# Design review: a minibinder against an alphaproteobacterial glycosyl transferase

A phenylalanine on a target loop is the landmark of this site, lying beneath the binder's strands with a histidine, a lysine and an arginine nearby. The target is a glycosyl transferase from Alphaproteobacteria, possibly a single domain of it, and the binder has 74 residues.

Target sequence: MTVAVIIASLGRPQTLLELVEDLGRQTRPADRIILSVTDSADLPEGIENLAGVEVVFGPKGLCAQRNTALDLLGEGHELIMFLDDDYVPSRFTVERAVRLMTDHPEIAGATGHLLLDGIGGAGISIAEARQALAEYDSGGVPPLIPYRDLAGLYGCNMIFRTRCIAGLRFDERLVLYGWQEDFDFASRAAERGRIVKTFSFAGVHRGIKSGRVSGFRFGYSQVANPLYLARKGTMTPRDAARLAMRNFFANHARAFRPEPWVDRAGRLRGNWFALLDLMTGRISPERILRLSPPPGRSQQKRRANRRES

Starting design: GKELIEFMKKNFKKAFEAGGLYNANDDKFEMQVMEDENGKIVILIDSADDLFSEVNISLVVSKEDFKKLVKILS

A model of the two together, with the target as the first chain:
């Protein structure tokens, strides 16, 4: 089966280069690698000269950038893999993902195992990620085993069967970093086959914290986006409530002793602004476009973190 | 925490005795233990929750070190 890899990136050219380098060291290379960016400044110099690497330009936002790449690819490949630009693959990641999907035609989509996930801490260096993967990979190719059904996937590493996502697009109302965009997309794909968590392929999610996402915007999304998905029907009301409430109480509990990598005060303000918008009928995922932008050189793509509490 | 240690106590000895590939899960955790081509033991443990993944454990150890881990947890 053929596989195309889609990577959306904004303002992290060195991080993007490091992922593309490691995709060049796969035991089974991707058939195409699509880099979806908004500006040439998002790209490291000479990246288009690498075999199988293509660049597409389009509107800003994680969902919009992934959709631009989906439009480019059409149905030309049997498998589509989404990787975050701060993902670091095992040498076997692509081979094992393709083999899983080949051996299990019932699977519409899969999320792999993370040896390390830096989203809950200060982030993981490329050296640390490569070290952990070298140790993991030293034993050769692990067995292929699908594990369990999921309600949604974790978007830092997702592979889909193209026929199972035919006509599906990421919901662009989930603007910018698109918190919970992966859950929404994968739950719709689940109508056409199983969506699963697997140990069959592995990597590291670095959780890079260069340029902080606006805590105010993110805190708003923590309330607005689960509510929107529950109303849309792609997240159950129970799961939406669990997600929003856990994050709401975590922000209050840690507001006076925040982690250095989390703007807890901003997130708390964002949570309450969203609740005010709810009471006045103005709550929406796209409301964050009219809130203060994050400081720094770019609106960096952030993996939506269902693990933060 | 405590729940993870109890999960490991239940399952590491069983995994060692099974050899090769062993899978376990409960409502909080899921685990795979496998032997790679070089005879090393790969131990992977994740949170079983679809929304929150608070545990990610990945160990690559020798068979001898895995035996020691089983003994320590016994």
């Amino acid at each position: 089966m053929t596989v195309a890899v889609i990577i959306a990136s904004l303002g992290r050219p060195q991080t993007l280069l490091e992922l593309v380098e490691d995709l060049g060291r796969q035991t089974r290379p991707a058939d195409r690698i699509i880099l979806s960016v908004t500006d040439s400044a998002d790209l490291p110099e000479g990246i288009e000269n690498l075999a199988g690497v293509e660049v597409v330009f389009g509107p800003k936002g994680l969902c919009a950038q992934r959709n631009t790449a989906l439009d480019l690819l059409g149905e030309g490949h049997e498998l589509i893999m989404f990787l975050d630009d701060d993902y670091v693959p095992s040498r076997f990641t692509v081979e094992r993902a393709v083999r899983l999907m080949t051996d299990h035609p019932e699977i519409a989509g899969a999320t792999g195992h993370l040896l390390l996930d830096g989203i809950g801490g200060a982030g993981i260096s490329i050296a640390e990620a490569r070290q952990a993967l070298a140790e993991y990979d030293s034993g050769g190719v692990p067995p292929l085993i699908p594990y369990r059904d999921l309600a949604g996937l974790y978007g830092c590493n997702m592979i889909f069967r193209t026929r199972c996502i035919a006509g599906l697009r990421f919901d662009e109302r989930l603007v910018l970093y698109g918190w919970q965009e992966d859950f929404d997309f994968a739950s719709r794909a689940a109508e056409r086959g199983r969506i699963v968590k697997t140990f069959s392929f592995a990597g590291v999610h670095r959780g890079i914290k260069s340029g902080r996402v606006s805590g105010f915007r993110f805190g708003y999304s923590q309330v607005a986006n689960p509510l929107y998905l529950a109303r849309k029907g792609t997240m159950t009301p129970r799961d939406a409530a669990r997600l929003a409430m856990r994050n709401f109480f975590a922000n209050h509990a840690r507001a006076f002793r925040p982690e250095p990598w989390v703007d807890r005060a901003g997130r708390l303000r964002g949570n309450w602004f969203a609740l005010l918008d709810l009471m006045t009928g103005r709550i929406s995922p796209e409301r964050i476009l009219r809130l203060s932008p994050p400081p720094g050189r770019s609106q960096q793509k952030r993996r939506a973190n269902r693990r933060e509490s | 925490g405590k729940e993870l240690i109890e999960f490991m106590k239940k399952n590491f000895k069983k995994a060692f005795e099974a050899g090769g590939l062993y899978n376990a899960n409960d409502d909080k955790f899921e685990m795979q233990v496998m032997e790679d081509e070089n005879g090393k033991i790969v131990i992977l443990i994740d949170s079983a929750d679809d929304l929150f993944s608070e545990v990610n454990i990945s160990l690559v150890v020798s068979k001898e070190d895995f035996k020691k881990l089983v003994k320590i947890l016994s």

Every structure here is computed, and every verdict on binding comes from a prediction rather than a measurement.

In the starting model, binder residues E30, Q32 and L44 rest against the target's F199, while D46 and S58 hydrogen-bond to the target's H113. The binder loop from A48 to E54 reaches target arginines R148, R242 and R246. Each round alters the working design, meaning the best variant so far. All residues numbered above 74 belong to the target.

## 1. D36→N

Flag on D36→N: a large predicted gain in affinity. Position 36, on the binder's second strand, lies against the target's G139 as either aspartate or asparagine. Elsewhere, binder N23 shifts from Y147 to P146, Q32 reaches I145, and E30 loses its salt bridge to K197.

The change removes a charge while keeping nearly the same shape. A neutral amide may be cheaper to shield from water beside the target's backbone, although the contacts do not explain so large an effect. N36 enters the working design.

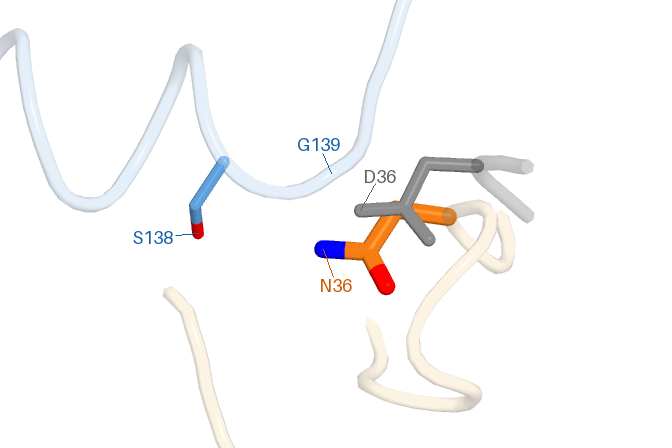
D36→N beside target S138 and G139, with the old side chain in gray, the new one in orange and target residues in blue. Throughout, dashed lines are the polar contacts of just the one model drawn; some don't hold up in repeat predictions, and the text doesn't count them.

## 2. N56→P

For N56→P, the predicted consequence is much weaker binding. Binder N56, on the fourth strand, hydrogen-bonds to the backbone of target L114, whereas the proline cannot be placed reliably in the model. Proline has no hydrogen-bond donor and fits poorly in most strands, so the cost may come from the missing bond, a distorted strand or both. The working design keeps N56.

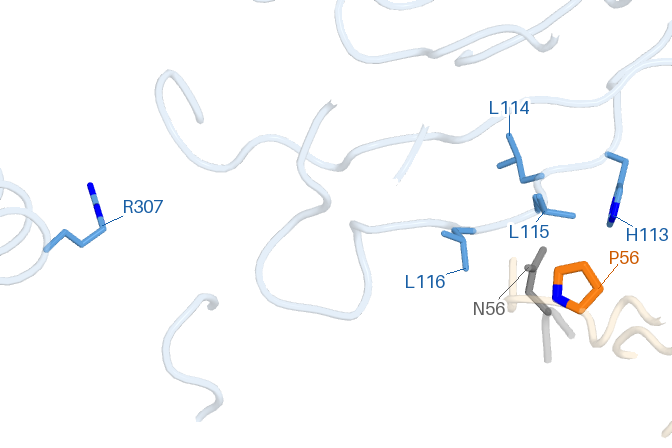
N56→P with target H113, L114, L115 and L116.

## 3. D50→M

Comment on D50→M: it seems to hurt predicted binding badly. In the binder's loop, D50 forms a salt bridge with target R148 and touches L150 and A151. Methionine gives up the bridge, lies against L150 and G152, and makes a backbone hydrogen bond to R307. Farther off, binder contacts shift toward Y147, and E37 loses its backbone bond to G139.

In this particular design, the lost polar contacts may outweigh the new ones, but the rearrangement makes the cause hard to locate. The change is dropped.

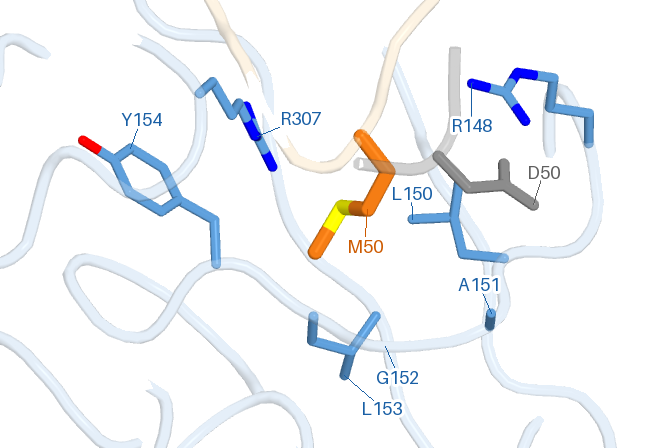
D50→M among target R148, L150, A151, G152 and R307.

## 4. N23→Y

N23→Y is flagged as a predicted affinity gain. On the binder's first strand, asparagine touches target P146, while tyrosine reaches Y147 and F199. The larger ring probably helps by covering these aromatic side chains, which offer a small amide little to pair with. Y23 joins N36 in the working design.

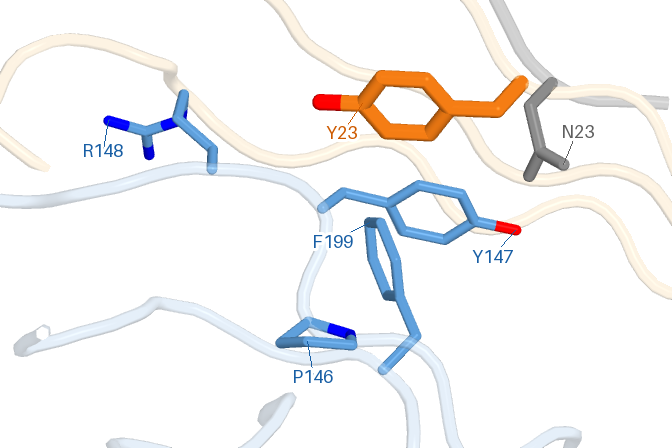
N23→Y near target P146, Y147, R148 and F199.

## 5. Q32→A and D50→E

With Q32→A and D50→E together, modelled binding improves. On the second strand, binder Q32 hydrogen-bonds to target Y147 and touches F199. Alanine loses Y147, keeps F199 and adds I145. Binder Y23 also gains I145 and P146, suggesting that the smaller neighbour leaves its ring more room, and N25 comes to rest on R148.

In the loop, E50 lacks the aspartate's salt bridge to R148. It stays against L150 and A151 and hydrogen-bonds to the backbone of G152 as well as A151. Neither change is tested alone, so the gain belongs to the pair, and both are carried forward.

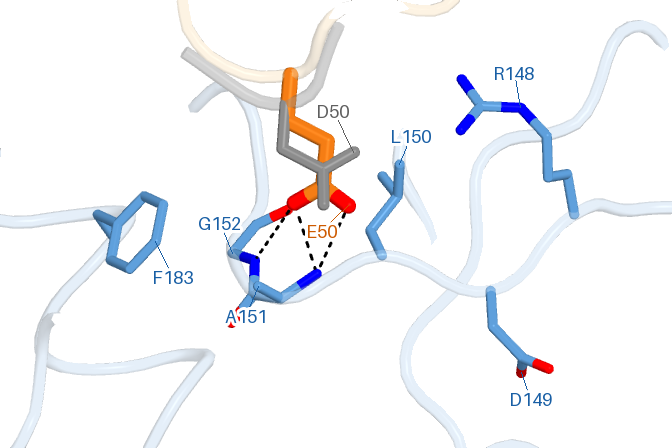
D50→E alongside target R148, L150, A151 and G152.

## 6. E37→L

Comment on E37→L: it seems not to matter for predicted binding. This binder loop residue bonds through its own backbone to the backbone of target G139, and it sits against G139 and G140. Leucine preserves all of this, as expected for a bond that needs no side chain. The working design retains E37.

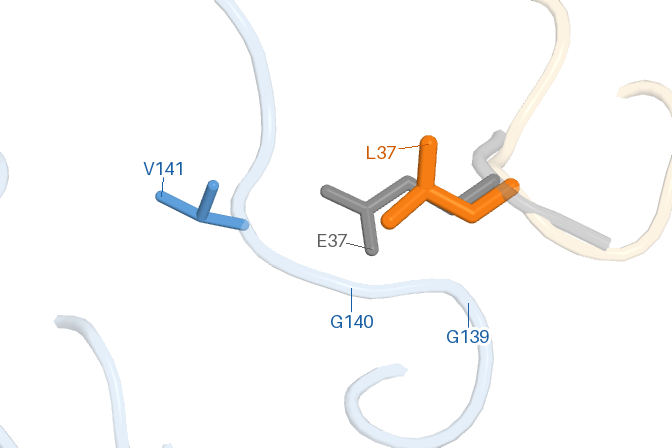
E37→L next to target G139, G140 and V141.

## 7. E37→F

Flag on E37→F: little or no effect on computed affinity. The ring lies against target G140 and V141, where glutamate touches G139 and G140, and the backbone bond to G139 persists. Acidic, aliphatic and aromatic residues fare alike here, which suggests that the main chain does the useful work. E37 stays.

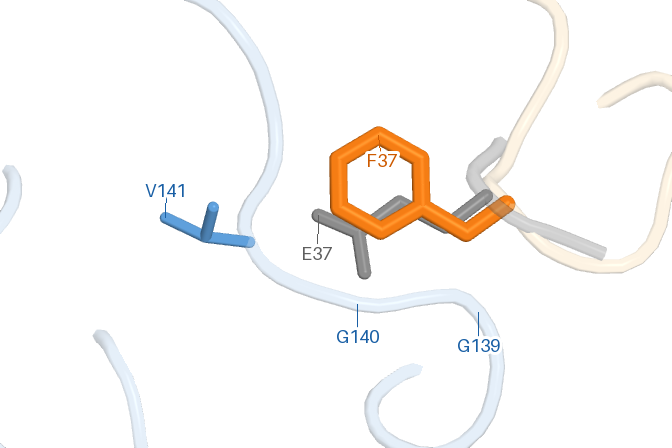
E37→F with the target stretch G139, G140 and V141.

## 8. N25→D

Under N25→D, predicted binding holds. Binder N25, on the first strand, leans on target R148, but aspartate only grazes it. Binder E50 also loses its bond to the G152 backbone and sits near the like-charged D239. An acid beside an arginine looks attractive, yet no salt bridge appears in the model, which may be why nothing is gained. N25 is kept.

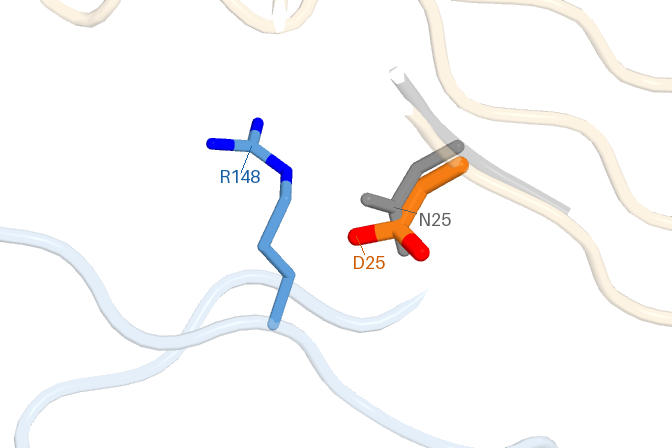
N25→D beside target R148.

## 9. E30→W and I57→Y

The pair E30→W and I57→Y seems to hurt modelled binding severely. Binder E30, on the second strand, forms salt bridges with target R148 and K197 and touches F199. Tryptophan spreads over those residues plus Y147 and T198, but cannot pair with either charge. On the fourth strand, I57 only brushes H113, while Y57 bonds to it through the backbone.

New contacts appear elsewhere, but binder Y23 leaves F199, N25 leaves R148, and E50 loses its bond to A151. Lost charge pairing and crowding are plausible causes, though the tyrosine may share the blame. Neither change is adopted.

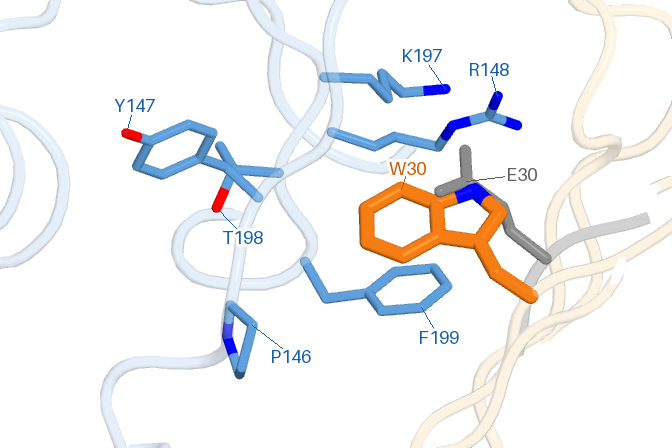
E30→W among target Y147, R148, K197, T198 and F199.

## 10. V60→A

V60→A is flagged as roughly neutral for predicted affinity. Binder V60, on the fourth strand, hardly reaches target E135, and alanine makes no lasting contact. Binder V42 also slips away from Y136 without evident cost. Position 60 appears to be peripheral, and the working design keeps valine.

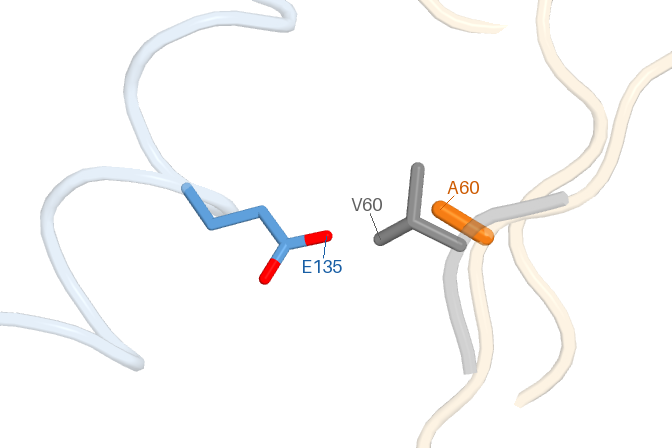
V60→A near target E135.

## 11. E50→M

After E50→M, binding is predicted to hold. Glutamate's hydrogen bonds to the target backbone at A151 and G152 give way to methionine lying along L150, G152 and L153, and binder V60 settles against E135. Nonpolar contact may compensate for the lost bonds.

Methionine is costly in round 3, but there it replaces aspartate in a design without Y23 and A32. Its effect apparently depends on what it displaces, on the surrounding interface, or on both. E50 remains.

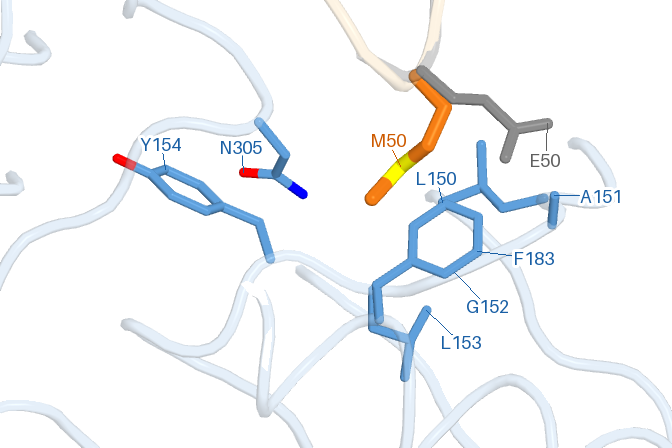
E50→M against target L150, A151, G152 and L153.

## 12. A32→W

Comment on A32→W: it seems to do great harm to computed binding. Tryptophan keeps alanine's contacts with target I145 and F199 and adds P146, while binder Y23 loses exactly those partners. The likely reading is that the indole takes the space the tyrosine needs. Added contacts, including a bond from binder N36 to the G139 backbone, do not make up for it. A32 stays.

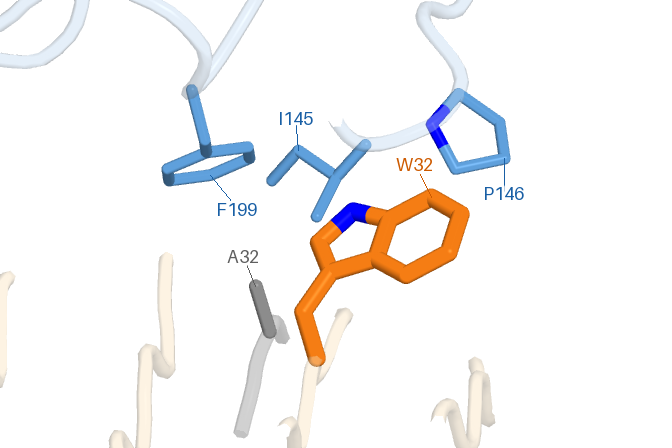
A32→W with target I145, P146 and F199.

## 13. N36→D and L51→F

Flag on N36→D with L51→F: no clear shift in predicted affinity. Binder position 36 still touches target G139. In the loop, L51 contacts D239 and R242, whereas phenylalanine meets F183, M235, D239, L243 and R306 and pairs its backbone with that of R307.

Since aspartate is much the poorer choice in round 1, the broader reach of F51 may be offsetting a penalty at position 36. No variant isolates L51→F, so this remains an inference. The working design is unchanged.

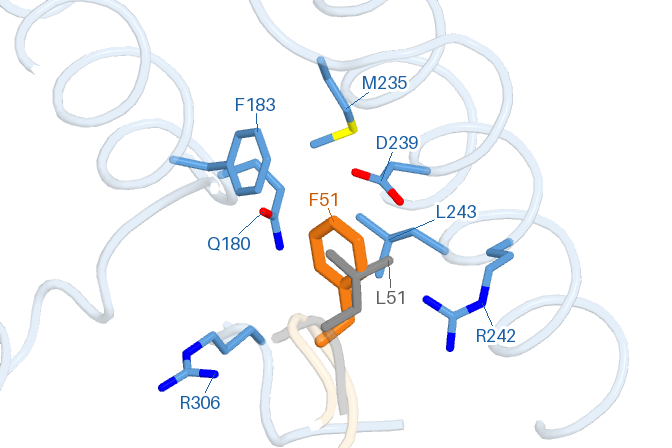
L51→F among target F183, M235, D239, R242, L243 and R306.

## 14. N56→L and I57→E

For N56→L with I57→E, predicted binding worsens sharply. Leucine cannot make the asparagine's hydrogen bond to the backbone of target L114, and glutamate loses the isoleucine's faint touch on H113. Neither new residue engages the target steadily, and among other shifts, binder Y23 and A32 both lose I145.

Both variants lacking N56 fare much worse, which points to its hydrogen bond, although the new charge at position 57 could contribute here. Both changes are dropped.

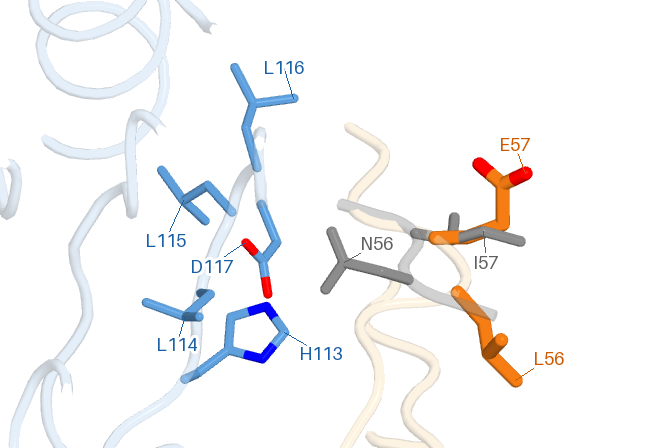
N56→L and I57→E beside target H113, L114, L115, L116 and D117.

## The resulting design

The best design overall is the one from round 5, carrying N23→Y, Q32→A, D36→N and D50→E. It is predicted to bind far better than the start, and its interface is modelled with confidence.

Final sequence: GKELIEFMKKNFKKAFEAGGLYYANDDKFEMAVMENENGKIVILIDSADELFSEVNISLVVSKEDFKKLVKILS

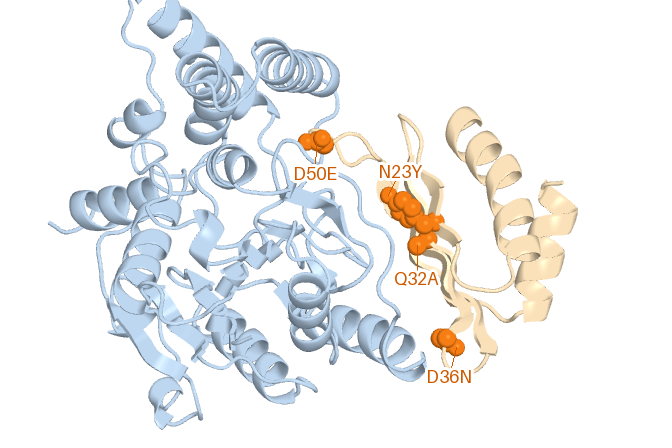
The whole final complex, with the target in pale blue, the binder in pale orange and side chains that differ from the start as orange spheres.

## What this target wants

The predictions favor an aromatic residue at binder position 23 with a small one at 32, together covering target I145, P146 and F199. They also favor neutral asparagine at 36 beside G139, glutamate at 30 pairing with R148 and K197, and asparagine at 56 bonding to the L114 backbone. The evidence for E30 comes only from a paired change.

Binder L44, D46 and S58 engage target H113 in both the starting and final models, and D49, F52 and E54 meet the helix bearing R242 and R246, but none of these is varied. Positions 25, 37 and 60 tolerate the substitutions tried. Position 50 accepts glutamate or methionine with Y23 and A32 in place, and phenylalanine at 51 deserves a test of its own.

The predictions argue against bulk at position 32, against replacing N56 with a residue that cannot donate its hydrogen bond, and, less certainly, against trading the charge of E30 for a large ring. On this surface, extra contact is a poor bargain when it displaces a well-placed neighbour.